# Substitutions in a nanobody against a GntR-type helix-turn-helix protein

A proline sat in a loop of the target, an HTH gntR-type domain-containing protein from Bacillota, beside helices bearing both nonpolar and charged side chains. This surface was the site for a series of nanobody (VHH) variants. Every structure described here was predicted, and every verdict on binding came from computation rather than measurement.

Target sequence: MILIDYRDTRPIYEQVVEKFKMLILRGVLKSDDKMPSVRNLAVDLSINPNTIQRVYAELERQGYVYTVKGKGNFVSDSTLLLKQYREEITERFREICREAAAAGIPKAELSEIVEQTKG

Starting binder: QLQLVESGGGLVQAGGSMRLSCAASGTSSLAYVGWHRQAPGKQRELVAKIIDDTPRYDDSVKGRFTISRDNTKNTVYLQMNSLKVEDTAVYYCAAYASIIFLEPYWGQGTQVTVSS

The two are predicted to dock like this:
């Protein structure tokens, strides 16, 4: 079931795009995996097939999927995208750590949080 | 609530065959299904999955293992042939109720032991 946040004002297709990006970046959908057919995904999500076509077009524009005529949509090689995503996450983490240090949180406490975080 | 129950594991000699089953309850369909395994001291790894009707396999099992499903029984199978000692692991069924649900449901696991 898709989790739709009513506080999220983005169009539904943008929300679906972001969730697929996360599945790809998390490795749930791997390079050269075949994406679900437009029809099956439209039924699964109860969304117009034209909207799903827009989802796949946007994923392709961003480099997450590629299309093979007559065969469907497939997950692209995401090596570079994954590297860029990891770099972005790491930099945001550094910013949070700097703010924590400014707030007087000891480094040992931050290290304990990292070691206790399931990931 | 989706529940997954694995069966079919056990002891088998190298070169043998074994079939695992994963019965799903609490839903009328499984959007995406997969088999994972975890050998002692190792991380859980994907073995095989089905998205729609398209199976995909890890290179280590390609040609030896076949994933399939029976939608009328809401059951997923893993046929394992030409088993090797390296295939010894706990095998877990995983399923997503929807493709974009970010957390899979897991079964309890079934032990497969391949003796030389």
């Amino acid at each position: 079931m898709i989790l739709i946040d009513y506080r999220d004002t983005r169009p539904i297709y943008e929300q679906v795009v972001e969730k697929f990006k996360m599945l790809i970046l998390r490795g749930v959908l791997k390079s050269d995996d075949k994406m679900p057919s437009v029809r099956n995904l439209a039924v699964d999500l109860s969304i117009n097939p034209n909207t799903i076509q827009r989802v796949y077009a946007e994923l392709e524009r961003q480099g997450y999927v590629y299309t093979v005529k007559g065969k469907g949509n497939f997950v692209s090689d995401s090596t570079l995208l994954l590297k860029q995503y990891r770099e972005e996450i790491t930099e945001r983490f550094r910013e949070i750590c700097r703010e924590a240090a400014a707030a007087g949180i000891p480094k040992a406490e931050l290290s304990e949080i990292v070691e206790q975080t399931k990931g | 609530q989706l529940q997954l129950v694995e069966s079919g594991g056990g002891l088998v000699q190298a070169g043998g065959s074994m079939r695992l089953s994963c019965a799903a309850s609490g839903t009328s369909s499984l959007a995406y299904v997969g088999w994972h395994r975890q050998a002692p001291g190792k991380q859980r790894e994907l073995v095989a999955k089905i998205i729609d009707d398209t199976p995909r396999y890890d290179d280590s099992v390609k040609g030896r293992f076949t994933i399939s499903r029976d939608n009328t029984k809401n059951t997923v199978y893993l046929q394992m042939n030409s088993l090797k000692v390296e295939d010894t692991a706990v095998y877990y069924c995983a399923a997503y109720a929807s493709i974009i649900f970010l957390e899979p449901y897991w079964g309890q696991g079934t032990q497969v032991t391949v003796s030389s």

Residues were numbered sequentially along each chain, not by an antibody scheme. In the starting model, the binder's CDR2 lay along the target loop containing Pro36, while CDR3 reached across the neighbouring helices. Each trial made one substitution in the template, meaning the best design so far, which was replaced only when a variant ranked above it.

## F101M

Phe101, in the binder's CDR3, only grazed target Met1 and Leu23. In simulations of the complex, the F101M variant was predicted to bind about as favorably as the template. Methionine rested against target Met1, but exchanging one nonpolar side chain for another at this peripheral spot apparently mattered little.

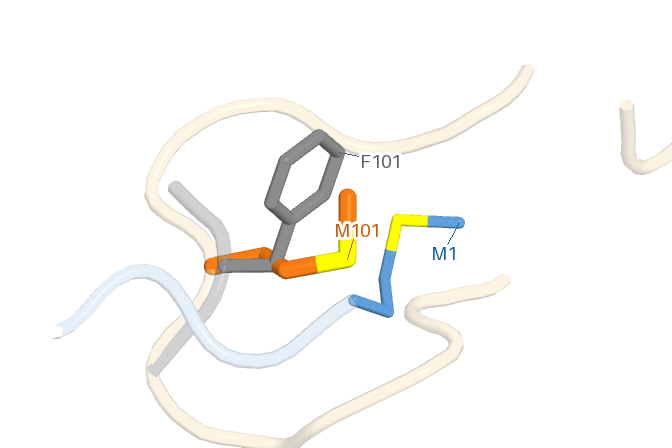
F101M beside target Met1, with the old side chain in gray, the new one in orange and the target in blue. The close-ups each come from a single predicted structure, whose polar contacts are dashed; some don't hold up in repeat predictions, and the text doesn't count them.

## R56I

Arg56 of CDR2 formed a salt bridge with target Asp33 and a hydrogen bond to the backbone of target Asp32, lying against both. After R56I, the binder was predicted to bind far more loosely. The variant could not be placed reliably on the target. Isoleucine has neither arginine's charge nor its hydrogen-bond donors, which this acidic loop probably required.

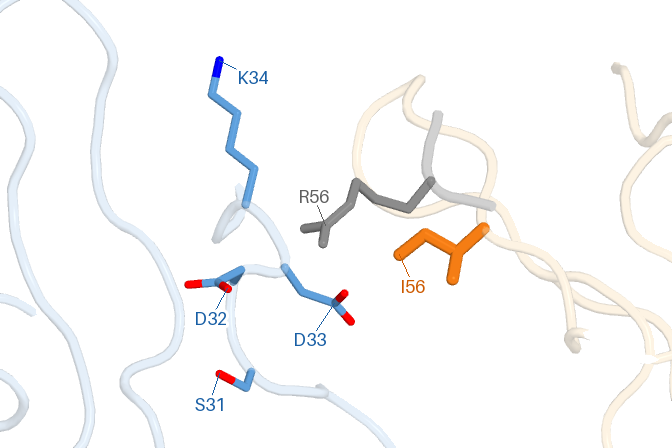
R56I with target Ser31, Asp32, Asp33 and Lys34.

## I99F

Ile99 of CDR3 sat against target Phe20 and Pro36. With I99F in place, binding was expected to be far better, and the variant became the template. Phenylalanine kept both contacts, added target Leu23 and Leu41, and hydrogen-bonded through its backbone to target Asp44. Nearby, binder Tyr96 gained contact with target Leu23, while binder Ile100 left target Phe20. The larger ring probably filled this nonpolar patch more completely.

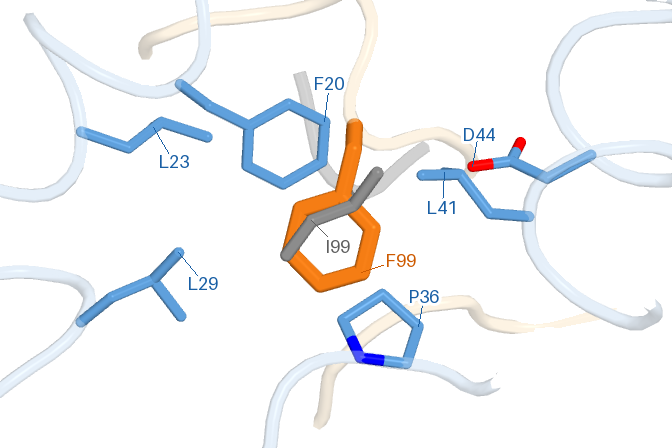
I99F among target Phe20, Leu23, Pro36, Leu41 and Asp44.

## T54S

In the template, Thr54 of CDR2 made only glancing contact with target Lys34. According to the model, T54S had no appreciable effect on predicted binding. Serine lay against that lysine, and binder Arg56 gained a hydrogen bond to the backbone of target Ser31. The threonine methyl group appeared dispensable.

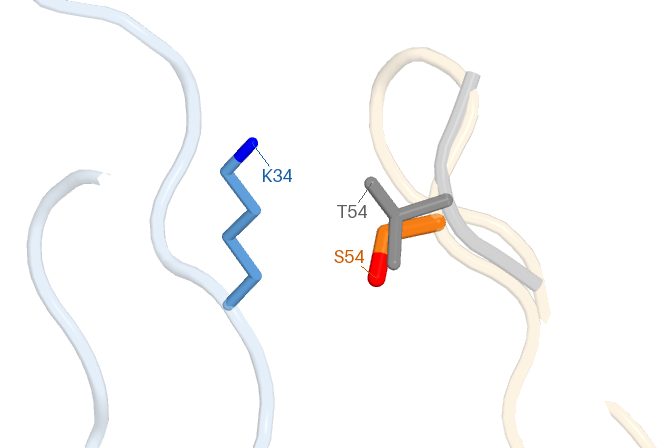
T54S next to target Lys34.

## D52I

Asp52 of CDR2 touched target Pro36 and Asn40, with hydrogen bonds to that asparagine and to the backbone of target Ser37. Compared with the template, D52I produced far looser predicted binding. No dependable model of the complex emerged. An isoleucine side chain can make neither hydrogen bond, so the substitution probably removed a polar anchor.

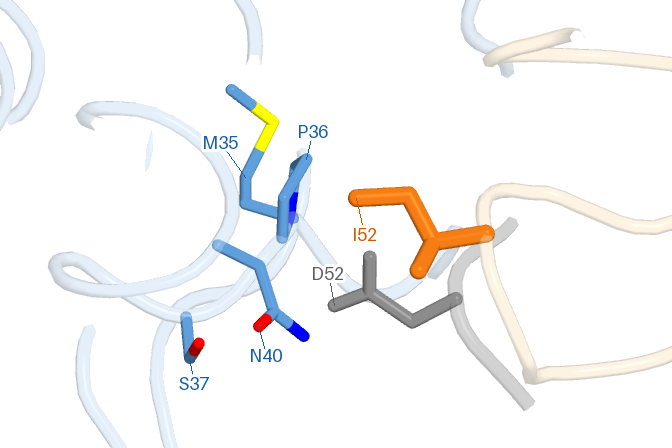
D52I with target Met35, Pro36, Ser37 and Asn40.

## E103D

Glu103 of CDR3 touched target Met1 and formed a salt bridge with target Arg26. The E103D variant was assessed against the template, and its computed binding was judged equivalent. Aspartate lost the methionine contact but kept the salt bridge, suggesting that the shorter acid reached far enough.

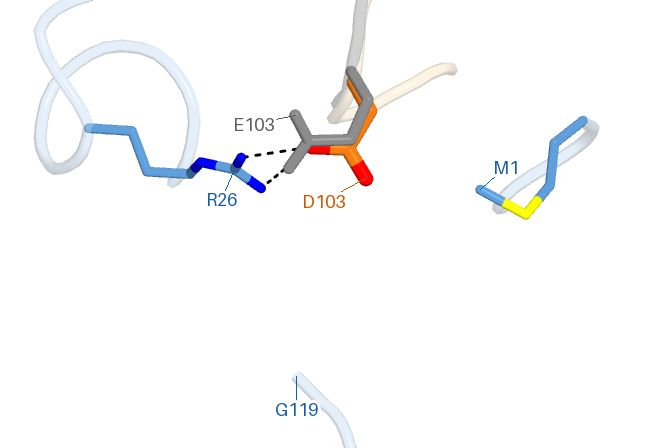
E103D with target Met1, Arg26 and Gly119.

## F99D

Binder Phe99 lay among target Phe20, Leu23, Pro36 and Leu41, its backbone bonded to target Asp44. In simulations, the F99D variant was predicted to bind far less favorably than the template. Its position on the target was uncertain. A carboxylate here would probably shed water without finding a partner, and might also be repelled by target Asp44.

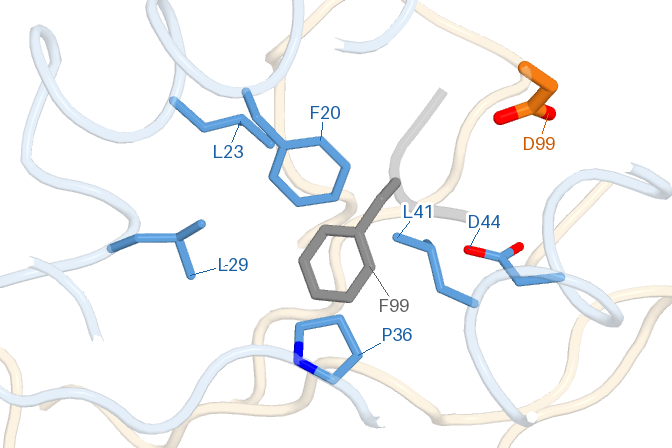
F99D, with the variant superposed on the earlier design's pose, among target Phe20, Leu23, Pro36, Leu41 and Asp44.

## F101E

Binder Phe101 now just brushed target Leu3 and Leu23. After F101E, the binder was predicted to bind more tightly, and this variant became the template. Glutamate settled against target Leu3. Binder Tyr32, Ile51 and Phe99 gained contacts with target Leu29, Asp33 and Asn40, respectively, while binder Tyr96 left target Leu23 and binder Phe99 left target Phe20. The acid formed no salt bridge, so it may simply have suited the interface edge better than a nonpolar group, or shifted how the binder sat.

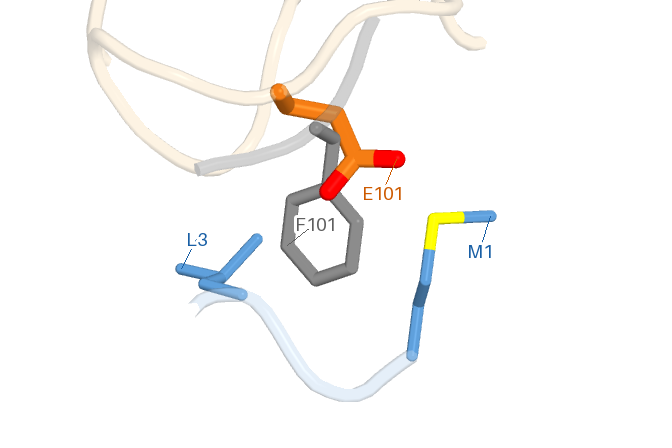
F101E near target Met1 and Leu3.

## I100Q

Ile100 of CDR3 nestled against target Leu3, Lys19, Phe20 and Leu45. With I100Q, binding was expected to be poorer. Glutamine still touched target Leu45, hydrogen-bonded to the backbone of target Asp44, and paired its own backbone with that of target Leu3. These bonds apparently did not repay the lost nonpolar packing.

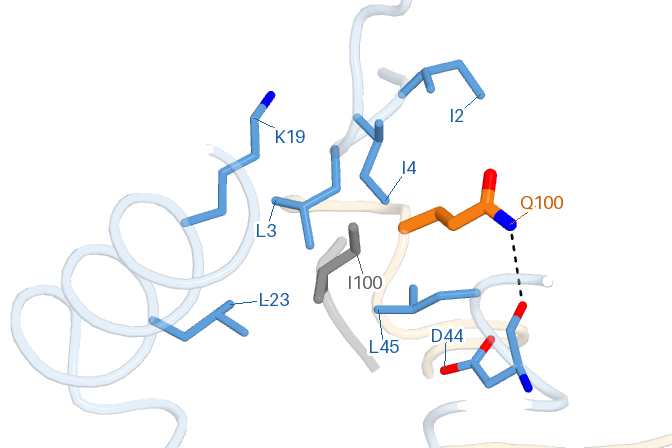
I100Q with target Leu3, Lys19, Asp44 and Leu45.

## I100K

The same binder isoleucine, bridging target Leu3, Lys19, Phe20 and Leu45, was next replaced by lysine. The model predicted that I100K diminished binding. Of those partners, lysine retained only Leu45. A positive charge was probably ill suited to a largely nonpolar patch bordered by target Lys19.

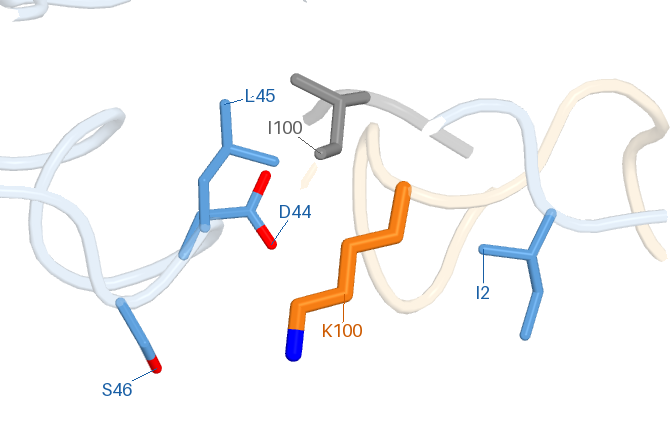
I100K, with the old binder superposed on the new pose, near target Ile2, Asp44, Leu45 and Ser46.

## F99L

In this template, binder Phe99 contacted target Pro36, Asn40, Leu41 and Asp44. By comparison, F99L produced far looser predicted binding. Leucine touched target Phe20, Leu23 and Pro36, and binder Ser98 lost its hydrogen bond to target Asp44. As with isoleucine, nonpolar character alone seemed insufficient without the breadth of a flat ring.

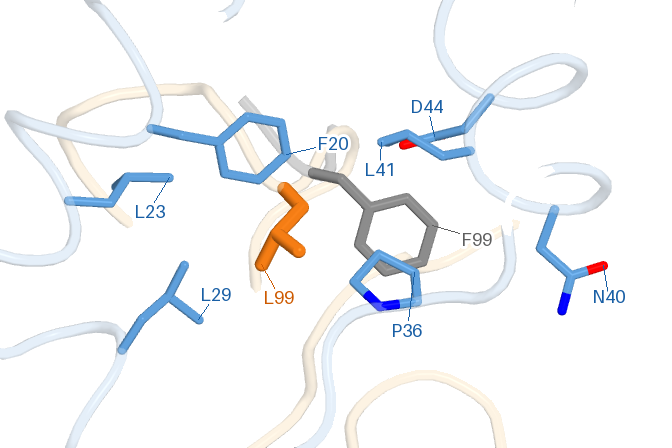
F99L among target Phe20, Leu23, Pro36, Asn40, Leu41 and Asp44.

## L102T

Leu102 of CDR3 leaned on Met22 and Leu23 of a target helix. When the L102T variant was set against the template, its modelled binding was judged worse. Threonine kept both contacts and added a hydrogen bond from its backbone to target Arg26. The contacts alone did not explain the decline, though the smaller side chain may have covered less nonpolar surface.

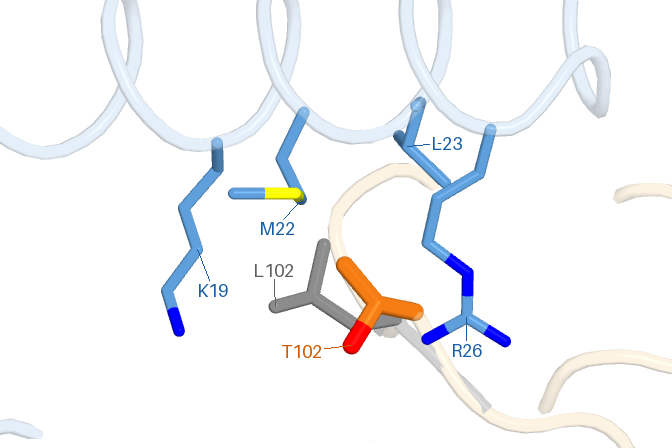
L102T beside target Lys19, Met22, Leu23 and Arg26.

## Y96M

Tyr96 of CDR3 rested on target Val28. In simulations, the Y96M variant was predicted to bind less favorably than the template. Methionine met target Leu23 instead, and binder Ile51 and Arg56 both lost packing against target Asp33. A flexible chain may have held the binder against the target loop less well than a ring did.

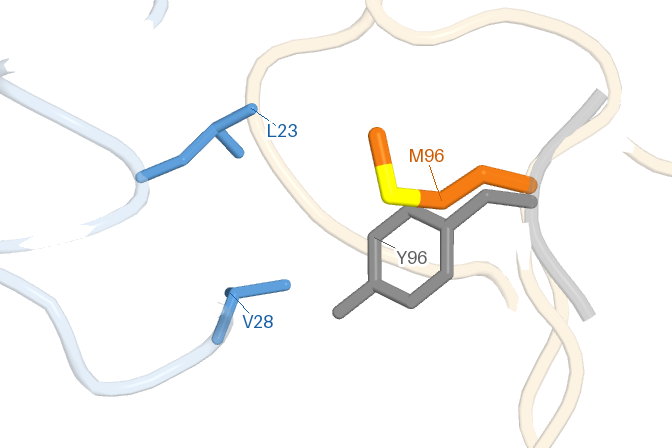
Y96M with target Leu23 and Val28.

## F99N

Binder Phe99, packed against target Pro36, Asn40, Leu41 and Asp44, was changed to asparagine. After F99N, the binder was predicted to bind far more loosely. Asparagine still touched target Pro36 and Leu41, and it hydrogen-bonded to target Asp44 through both backbone and side chain. The extra bond was apparently a poor exchange for burying an aromatic ring.

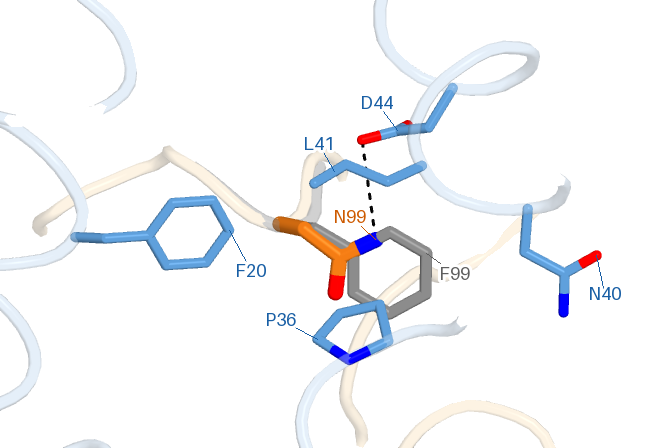
F99N among target Phe20, Pro36, Asn40, Leu41 and Asp44.

## Y96H

Binder Tyr96, whose partner was target Val28, was changed to histidine. With Y96H, binding was expected to be better, and the variant became the template. Histidine made the same contact, so the contacts did not account for the gain. One possibility was that a compact ring fitted more easily while preserving the valine contact that methionine had given up.

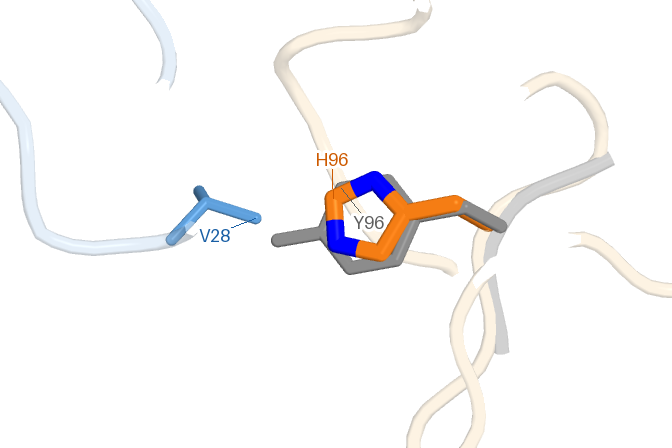
Y96H next to target Val28.

## I100N

Binder Ile100 still lay against target Leu3, Lys19, Phe20 and Leu45. According to the model, I100N greatly diminished predicted binding. Asparagine kept only Leu3 among these and hydrogen-bonded to the backbones of target Met1 and Leu3, while binder Tyr32 lost touch with target Leu29 and Pro36. The short amide probably left the nonpolar patch uncovered.

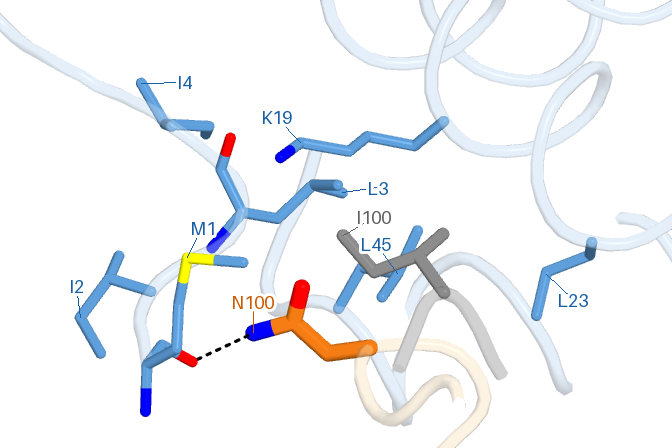
I100N with target Met1, Leu3, Lys19 and Leu45.

## E101D

Binder Glu101 lay against target Leu3. Compared with the template, E101D produced equivalent predicted binding. Aspartate merely skimmed target Leu23, and binder His96 lost its contact with target Val28. Since the two acids ranked alike, as had phenylalanine and methionine, charge or polarity seemed more important here than a particular contact.

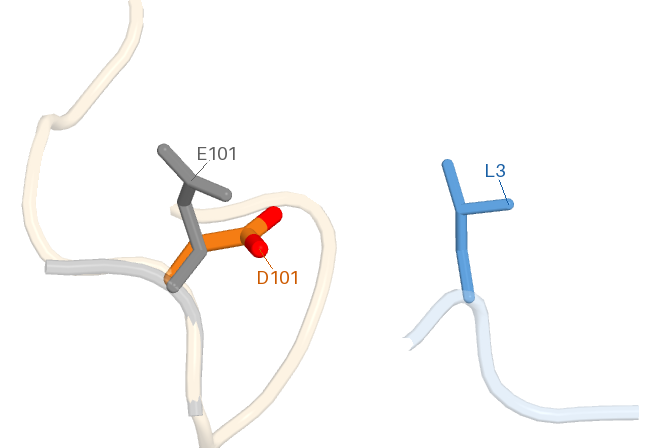
E101D near target Leu3.

## I100L

Binder Ile100, in contact with target Leu3, Lys19, Phe20 and Leu45, was changed to leucine. The I100L variant was weighed against the template, and its computed binding was judged about equal. Leucine exchanged target Leu3 for Val16 and kept the other partners. Unlike the polar replacements, it presumably supplied enough hydrocarbon surface, whatever the branching.

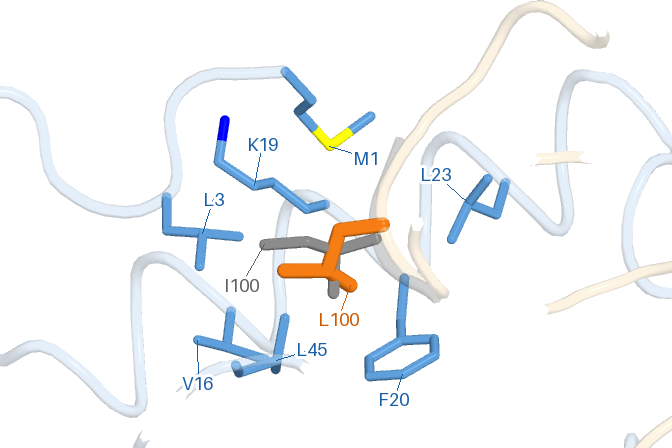
I100L among target Leu3, Val16, Lys19, Phe20 and Leu45.

## F99W

Binder Phe99 touched target Pro36, Asn40, Leu41 and Asp44, with a backbone hydrogen bond to the last. In simulations, the F99W variant was predicted to bind less favorably than the template. Tryptophan lost target Asn40 but kept the other partners and hydrogen-bonded to the aspartate. Binder Ser98 lost its own bond to that residue, and binder Leu102 left target Arg26. The indole probably preserved some aromatic packing but was bulky enough to displace its neighbours.

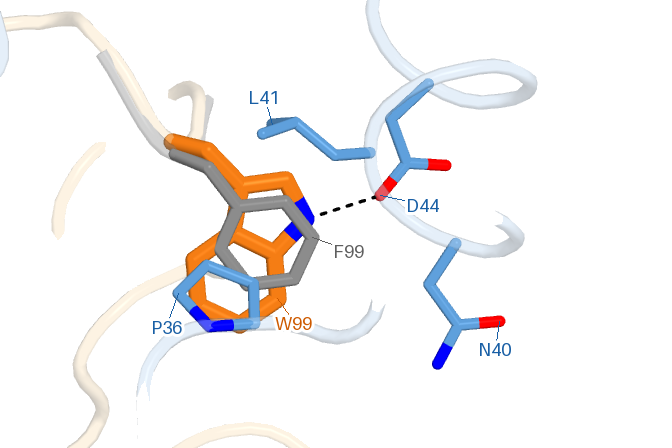
F99W among target Pro36, Asn40, Leu41 and Asp44.

## The design carrying Y96H, I99F and F101E

The best design overall combined I99F, F101E and Y96H. Its predicted binding was far better than that of the starting binder, and its interface was modelled with confidence.

Final binder: QLQLVESGGGLVQAGGSMRLSCAASGTSSLAYVGWHRQAPGKQRELVAKIIDDTPRYDDSVKGRFTISRDNTKNTVYLQMNSLKVEDTAVYYCAAHASFIELEPYWGQGTQVTVSS

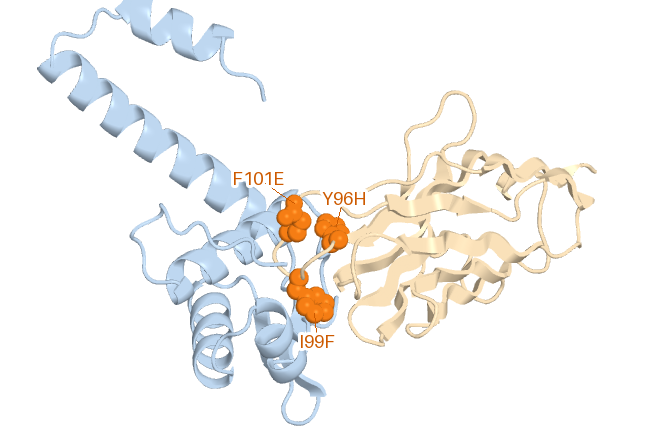
The whole final complex, with the target in pale blue, the binder in pale orange and the side chains changed by Y96H, I99F and F101E as orange spheres.

## What the predictions favored

The predictions favored a nonpolar core in the binder's CDR3. Position 99 did best with phenylalanine against target Pro36 and Leu41: tryptophan ranked lower, and the aliphatic, amide and acidic alternatives far lower. Position 100 called for isoleucine or leucine against target Lys19, Phe20 and Leu45, and position 102 preferred leucine to threonine. Around this core, the models favored histidine over tyrosine, and tyrosine over methionine, at position 96, along with either acid at position 101.

In CDR2, the predictions favored keeping the polar anchors, with binder Asp52 bonded to target Ser37 and Asn40, and binder Arg56 to target Asp32 and Asp33, although each was compared only with isoleucine. Binder Lys49 also paired with target Asp33 but was never varied. Binder positions 54 and 103 tolerated conservative changes. The substitutions to avoid, by these predictions, were those that made the CDR2 anchors nonpolar or put polar side chains into the CDR3 core, even where new hydrogen bonds appeared.